Interviewer: The target is a YciI family protein from Niveibacterium, with this sequence: MFLILLDYVAPAAEIDRHVEAHRRHLAEQYAAGRLLLSGPQVPREGGVIIACVRAREEVEAVMLRDPFVVADVVRYRVIEFVARASHPALGSFIEAPTV

The starting minibinder is: QSLEEIIDEIERELEAQPRIPPDQRAELMRAVADYRRVVRSGRASGEEYDDAFETVIEAGAKIVSTLLEAAEPLRALLRKLVRQEIKEAERRAQ

Structure prediction before any mutation:
């Protein structure tokens, strides 16, 4: 499992120019089964994405196509973690190998 | 900046960065060579463009994952390539 933390590094007006394209990108990744959950931080200083892929390279491929990253309006960090526990409703989405 | 000019820069970075594992360097070199052929053809289908470009991104992502911060020059070039491919794809759809 991967946690992707985005930090905005541009003014809100510049970020907003790319929000629609960013949401379309995420929709494609959800449709491909790569993402579990995403949304803006509170306060709105960036975003959070949880990816249910097996390898960091798959995360980097997703992020290379993200319109926020392409426009250079965010920085991001990728944290790998083990899904040792989850809500029962999420079981099938997080059954990637955890060892 | 044209797609081919960006591909030239990627090839130069691949040759200049000694920390890239030889198999990953070769994989991305082949991917960009194939993508260049598709771009030059002028007659490739949308699927052919998408497949060739996806292969470049996947090969590039392996190097980025391996080198992390040391891959920043390559990461920057890949961002330029994605930006330019989006523009070219929009042009082809008109």
């Amino acid at each position: 499992m991967f946690l992707i933390l985005l930090d905005y590094v541009a003014p809100a007006a510049e970020i907003d120019r790319h929000v629609e394209a960013h949401r379309r990108h995420l929709a494609e990744q959800y449709a491909a089964g790569r993402l579990l959950l995403s949304g803006p931080q509170v306060p709105r200083e960036g975003g959070v994405i949880i990816a249910c892929v097996r390898a960091r390279e798959e995360v980097e491929a997703v992020m290379l196509r993200d319109p926020f990253v392409v426009a250079d309006v965010v920085r991001y960090r990728v944290i790998e973690f083990v899904a040792r526990a989850s809500h029962p409703a999420l079981g099938s989405f997080i059954e990637a190998p955890t060892v | 900046q044209s797609l081919e000019e960006i591909i030239d820069e990627i090839e130069r970075e691949l040759e200049a960065q000694p920390r890239i594992p030889p198999d990953q360097r070769a994989e991305l070199m082949r991917a960009v060579a194939d993508y260049r052929r598709v771009v030059r053809s002028g007659r490739a289908s949308g699927e052919e463009y998408d497949d060739a470009f996806e292969t470049v991104i996947e090969a590039g992502a392996k190097i980025v994952s391996t080198l992390l911060e040391a891959a920043e020059p390559l990461r920057a070039l890949l961002r330029k390539l994605v930006r330019q491919e989006i523009k070219e794809a929009e042009r082809r759809a008109q």

Designer: All structures and changes in binding discussed here are computed predictions, unconfirmed by measurement.

Interviewer: I need a binder predicted to be at least as good as the start. Does A61R clear that bar?

Designer: No, it is predicted to fall short. Binder A61, in helix 3, sits against target E60 and A61. With arginine there, no reliable bound arrangement emerges, which suggests too little room for a long side chain.

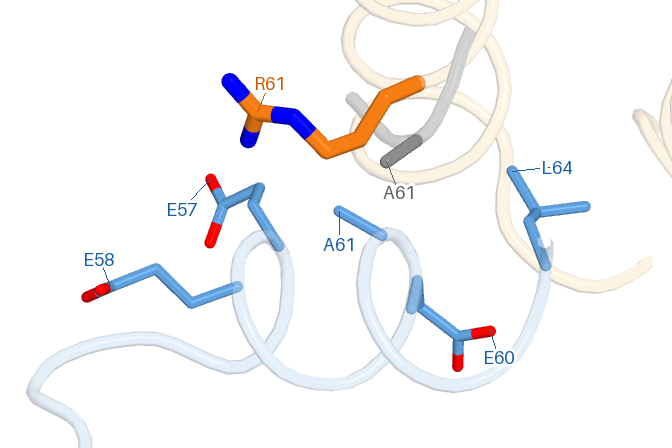
A61R, with the old side chain gray, the new one orange, and target residues including E60, A61 and L64 blue. Throughout, dashed lines are the polar contacts of just the one model drawn; the discussion ignores those that don't recur across predictions.

Interviewer: Does E54D/S65E leave the predicted affinity intact?

Designer: No, computed affinity drops. In helix 3, binder E54 only grazes target R65, while S65 rests against target R56 and E57. The variant's placement is uncertain. The new glutamate might repel target E57, but the two replacements cannot be separated.

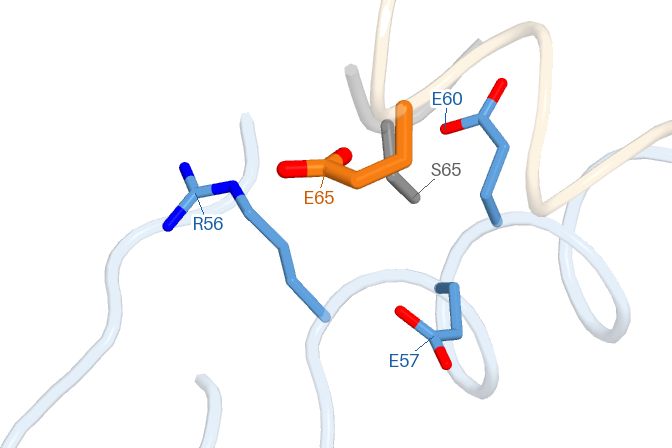
S65E beside target R56, E57 and E60.

Interviewer: Compared with the start, does A61R/K62R improve modelled binding?

Designer: No, modelled binding declines. Binder K62 normally lies against target E57, next to where binder A61 meets the same helix. Again no dependable complex forms, and since A61R loses alone, this says little about K62R.

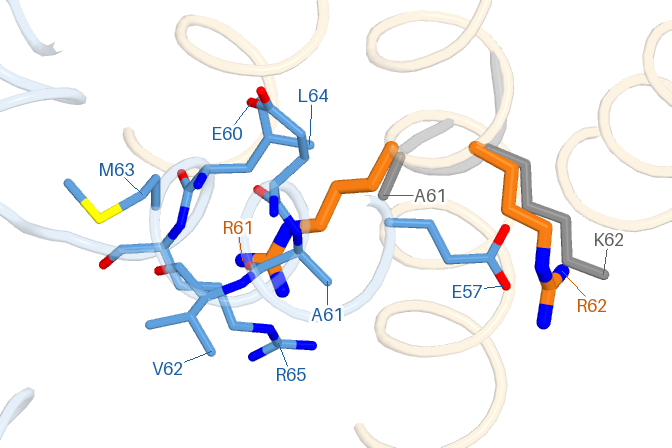
A61R/K62R laid onto the earlier design's pose, near target E57, E60, A61 and L64.

Interviewer: Is S65A/I86N expected to at least match the start?

Designer: Yes, it is predicted to surpass it by far. Binder A65 keeps serine's contacts with target R56 and E57. Position 86, in helix 4, has no consistent contact before or after, and binder I57 loses touch with target R65. Alanine favors helices more than serine does, which may help, but the contacts don't explain the gain. Both replacements carry forward into the parent, the best design so far.

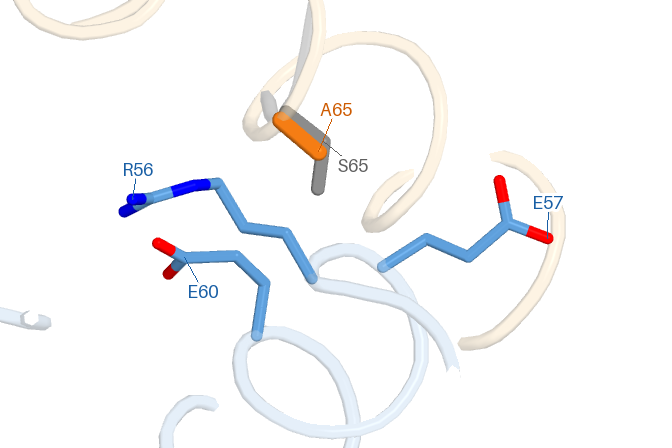
S65A with target R56, E57 and E60.

Interviewer: Does I57L/R75M preserve that parent's predicted affinity?

Designer: No, predicted affinity falls. Binder I57 nestles against target A61 and L64, whereas leucine meets target R65 instead. Binder R75 has a salt bridge to target E60 and a hydrogen bond to target Y76, which methionine trades for packing against target L64 and Y76. Either change could be responsible.

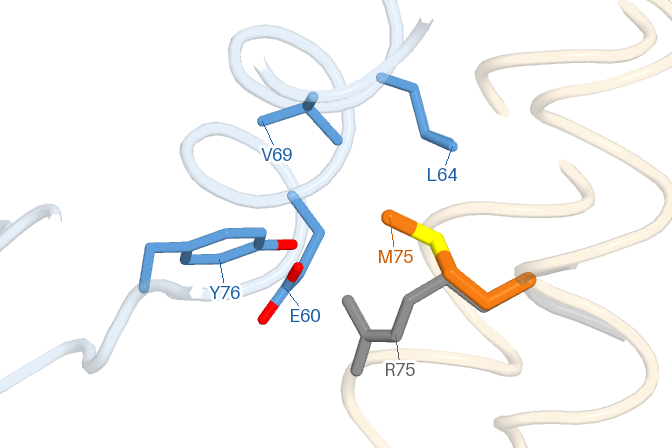
R75M among target E60, L64, V69 and Y76.

Interviewer: Does V82F improve computed binding over the parent?

Designer: No, computed binding declines sharply. Binder V82, in helix 4, makes a hydrophobic contact with target V70. The variant cannot be placed with confidence, perhaps because the ring is too bulky for this spot.

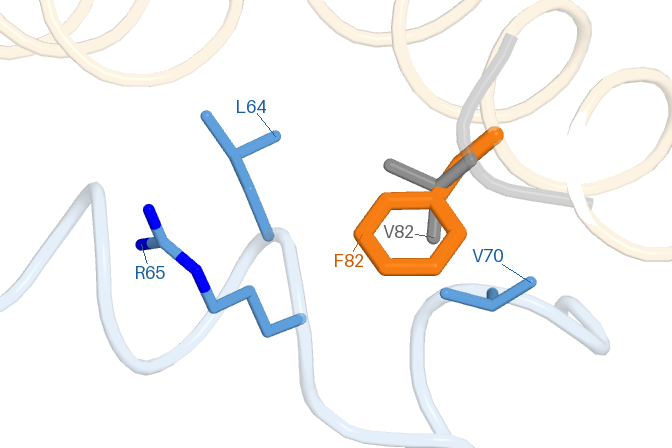
V82F near target L64, R65 and V70.

Interviewer: Does F53D/R75G meet the parent's standard in the predictions?

Designer: No, it is predicted to fall far short, with no trustworthy bound structure. Aspartate removes the binder ring that lies against target R65, and glycine removes the side chain reaching target E60 and Y76. This trial cannot apportion the loss.

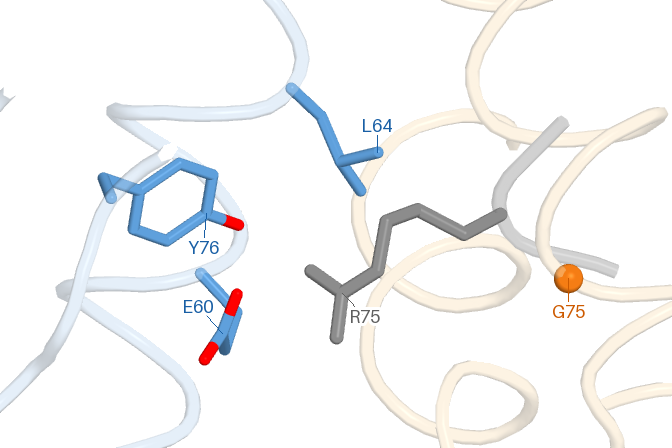
R75G laid onto the earlier design's pose, with target E60, L64 and Y76.

Interviewer: Does G46P/F53L leave modelled affinity unchanged?

Designer: No, modelled affinity actually increases, and this becomes the parent. Binder L53 still lies against target R65, and binder D50 and E54 now form salt bridges with that arginine. The smaller leucine may let them reach it. Position 46 has no lasting target contact either way, though proline could influence helix 3.

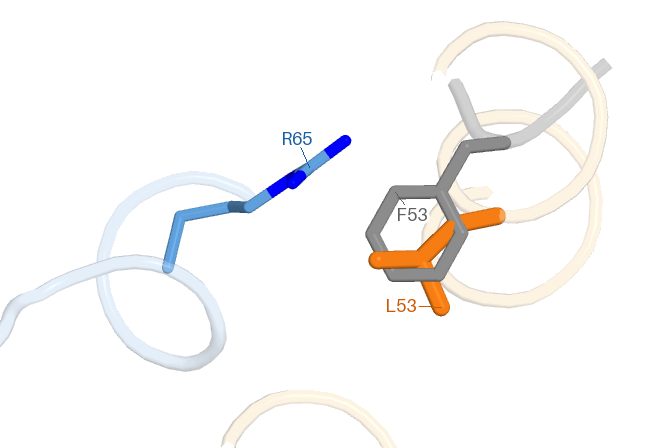
F53L beside target R65.

Interviewer: Against this parent, is V82Q predicted to bind better?

Designer: No, predicted binding declines greatly. Glutamine still touches target V70, but binder D50, L53 and E54 all lose their hold on target R65. A longer, polar side chain may shift the whole binder. Together with V82F, this suggests the site prefers something compact and nonpolar.

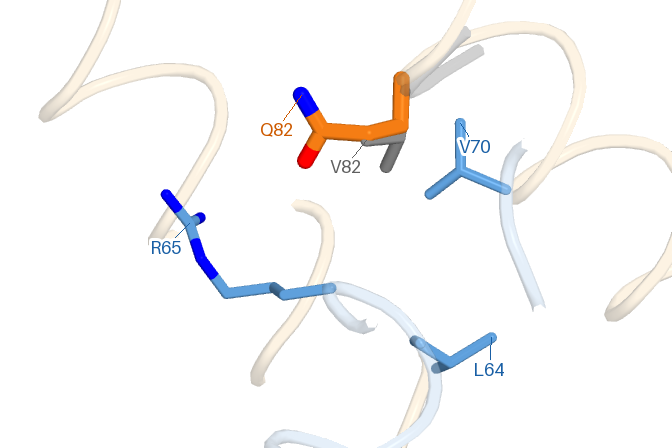
V82Q with target L64, R65 and V70.

Interviewer: Is A65D expected to be at least as good as the parent?

Designer: No, it is expected to be far weaker. Aspartate keeps alanine's contacts and adds a salt bridge to target R56, but puts negative charge beside target E57. Binder I57 gains contact with target R65 as L53 loses it, and binder L68 leaves target R56. Repulsion and lost packing probably outweigh the new bridge.

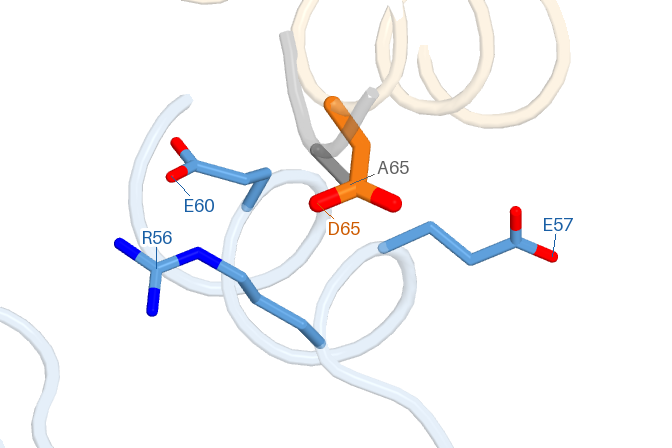
A65D next to target R56, E57 and E60.

Interviewer: Does I57N/R75F keep computed affinity intact?

Designer: No, computed affinity drops steeply, and the bound arrangement is unresolved. Asparagine puts a polar group where binder I57 covers target A61 and L64, while phenylalanine cannot reproduce arginine's polar bonds to target E60 and Y76. Either could contribute.

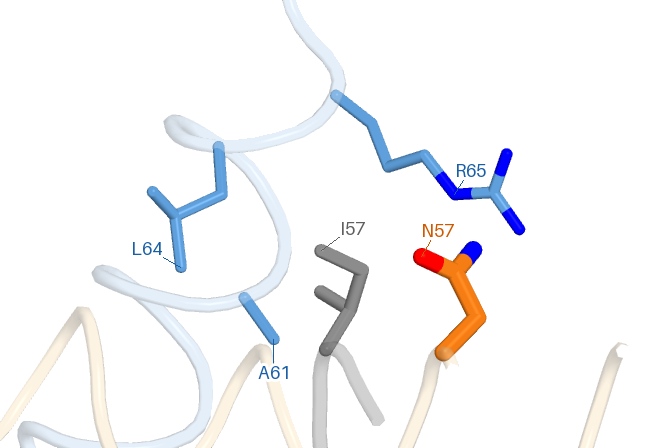
I57N laid onto the earlier design's pose, by target A61, L64 and R65.

Interviewer: Does L53F improve predicted binding over the parent?

Designer: No, predicted binding declines. Both side chains rest on target R65, but with phenylalanine, binder D50 loses its bridge to that residue and binder R75 its hydrogen bond to target Y76. Because the binder keeps P46, this trial isolates a preference for leucine.

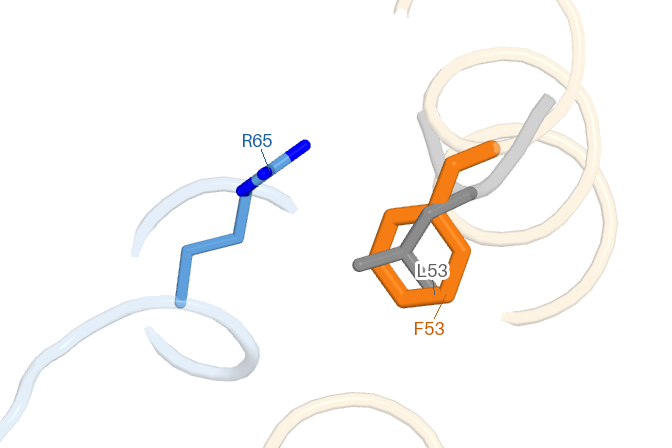
L53F alongside target R65.

Interviewer: Does L53D/N86R clear the parent's bar in the predictions?

Designer: No, it is predicted to miss by a wide margin. Binder N86 only brushes target V70, while arginine hydrogen bonds to the backbone of target R65, which binder I57 also now touches. But D53 hardly reaches R65, and the bridges from binder D50 and E54 vanish, as does binder R75's to target E60. Replacing leucine with another acid may disrupt an already negative cluster, though neither replacement is isolated.

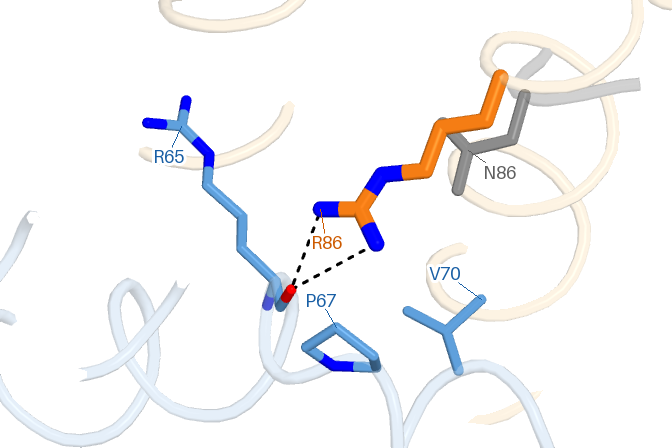
N86R near target R65, P67 and V70.

Interviewer: Does A61G/V64I leave modelled affinity intact?

Designer: No, modelled affinity drops. Glycine gives up alanine's snug fit against target E60 and A61, merely skimming target E57 and E60. Binder I64 touches target E60 as valine does, and binder I57 picks up target R65. Glycine may leave a gap or loosen the helix, but isoleucine could also matter.

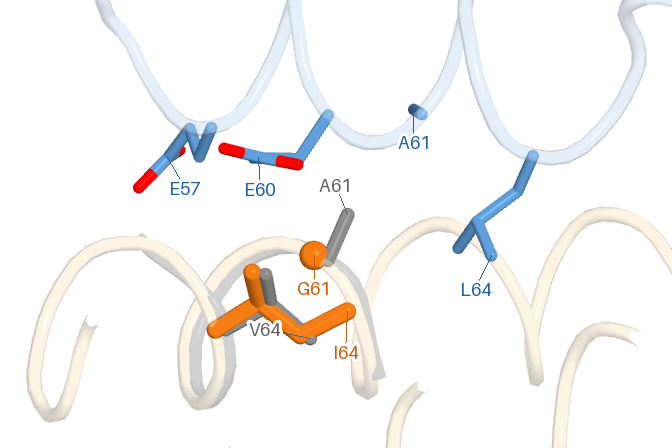
A61G/V64I facing target E57, E60, A61 and L64.

Interviewer: Compared with the parent, does E54Q improve computed binding?

Designer: Yes, computed binding improves, and Q54 carries forward. The salt bridge to target R65 becomes a hydrogen bond, and binder I57 gains contact with that arginine. With binder D50 already supplying a countercharge, a neutral partner may ease the crowding of negative charges.

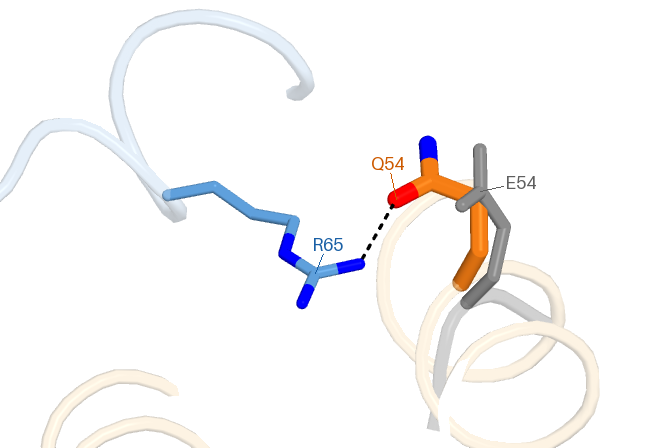
E54Q beside target R65.

Interviewer: Is I57R predicted to at least equal that parent?

Designer: No, it is predicted to fall far below it. Binder I57 spans target A61, L64 and R65, and the variant finds no convincing placement. A long, positive side chain probably suits neither the nonpolar patch nor the neighboring arginine.

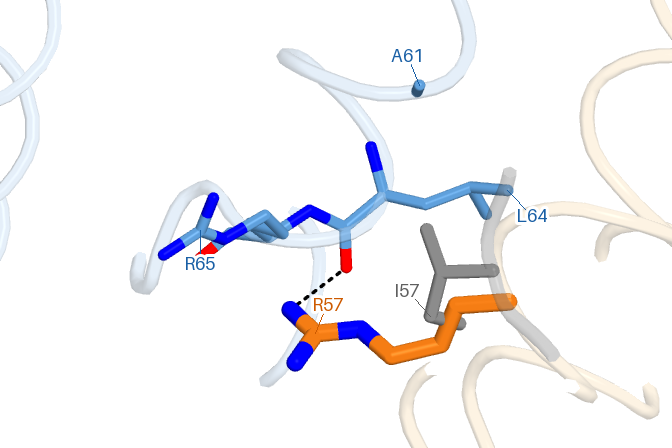
I57R with target A61, L64 and R65.

Interviewer: Does R75A leave predicted affinity where it is?

Designer: No, predicted affinity actually rises, so A75 stays. Alanine gives up the bonds to target E60 and Y76 and just grazes target L64, while binder R83 gains a salt bridge to target D72. Removing the long side chain may let helix 4 settle differently. This hints that losing arginine's bonds does not by itself explain the earlier paired losses.

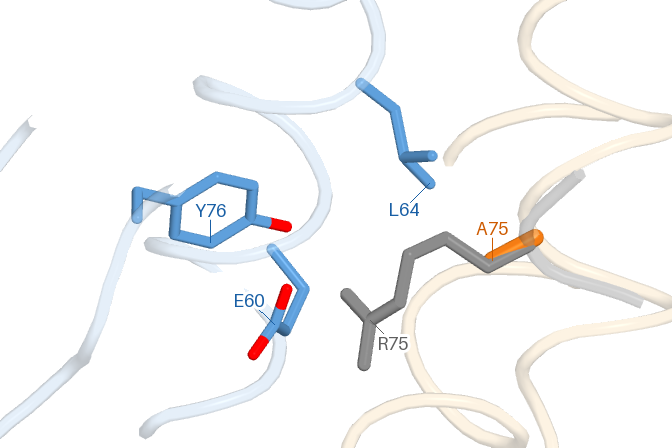
R75A near target E60, L64 and Y76.

Interviewer: Which design comes out best overall?

Designer: The one carrying G46P/F53L/E54Q/S65A/R75A/I86N, which has a confidently modelled interface and is predicted to bind far better than the start: QSLEEIIDEIERELEAQPRIPPDQRAELMRAVADYRRVVRSGRASPEEYDDALQTVIEAGAKIVATLLEAAEPLAALLRKLVRQENKEAERRAQ

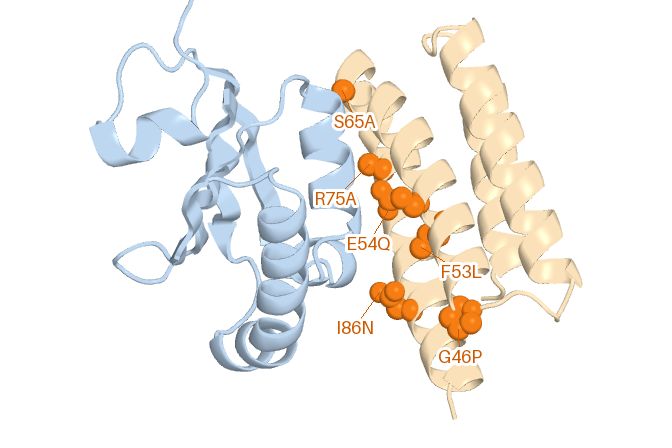
The whole final complex, with the target pale blue, the binder pale orange and side chains that differ from the start as orange spheres.

Interviewer: What does this target want from a binder?

Designer: The predictions favor close packing along the target's helical surface. On binder helix 3, that means isoleucine at 57 over target A61 and L64, and small alanines at 61 and 65, although A65's gain is never separated from I86N. Around target R65, they favor an acid at 50, leucine at 53 and a neutral hydrogen bond partner at 54. Binder K62, V64 and L68 add contacts with target E57, E60 and R56, respectively.

On helix 4, they favor compact, nonpolar V82 against target V70, with small alanine over arginine at nearby position 75. Binder L78 covers target L64, while R79 and R83 pair with target D72.

They disfavor arginine at 57 or 61, bulky or polar side chains at 82, and acid at 65 beside target E57. An added salt bridge is not enough to raise predicted affinity here, so judge each by the packing and charges around it.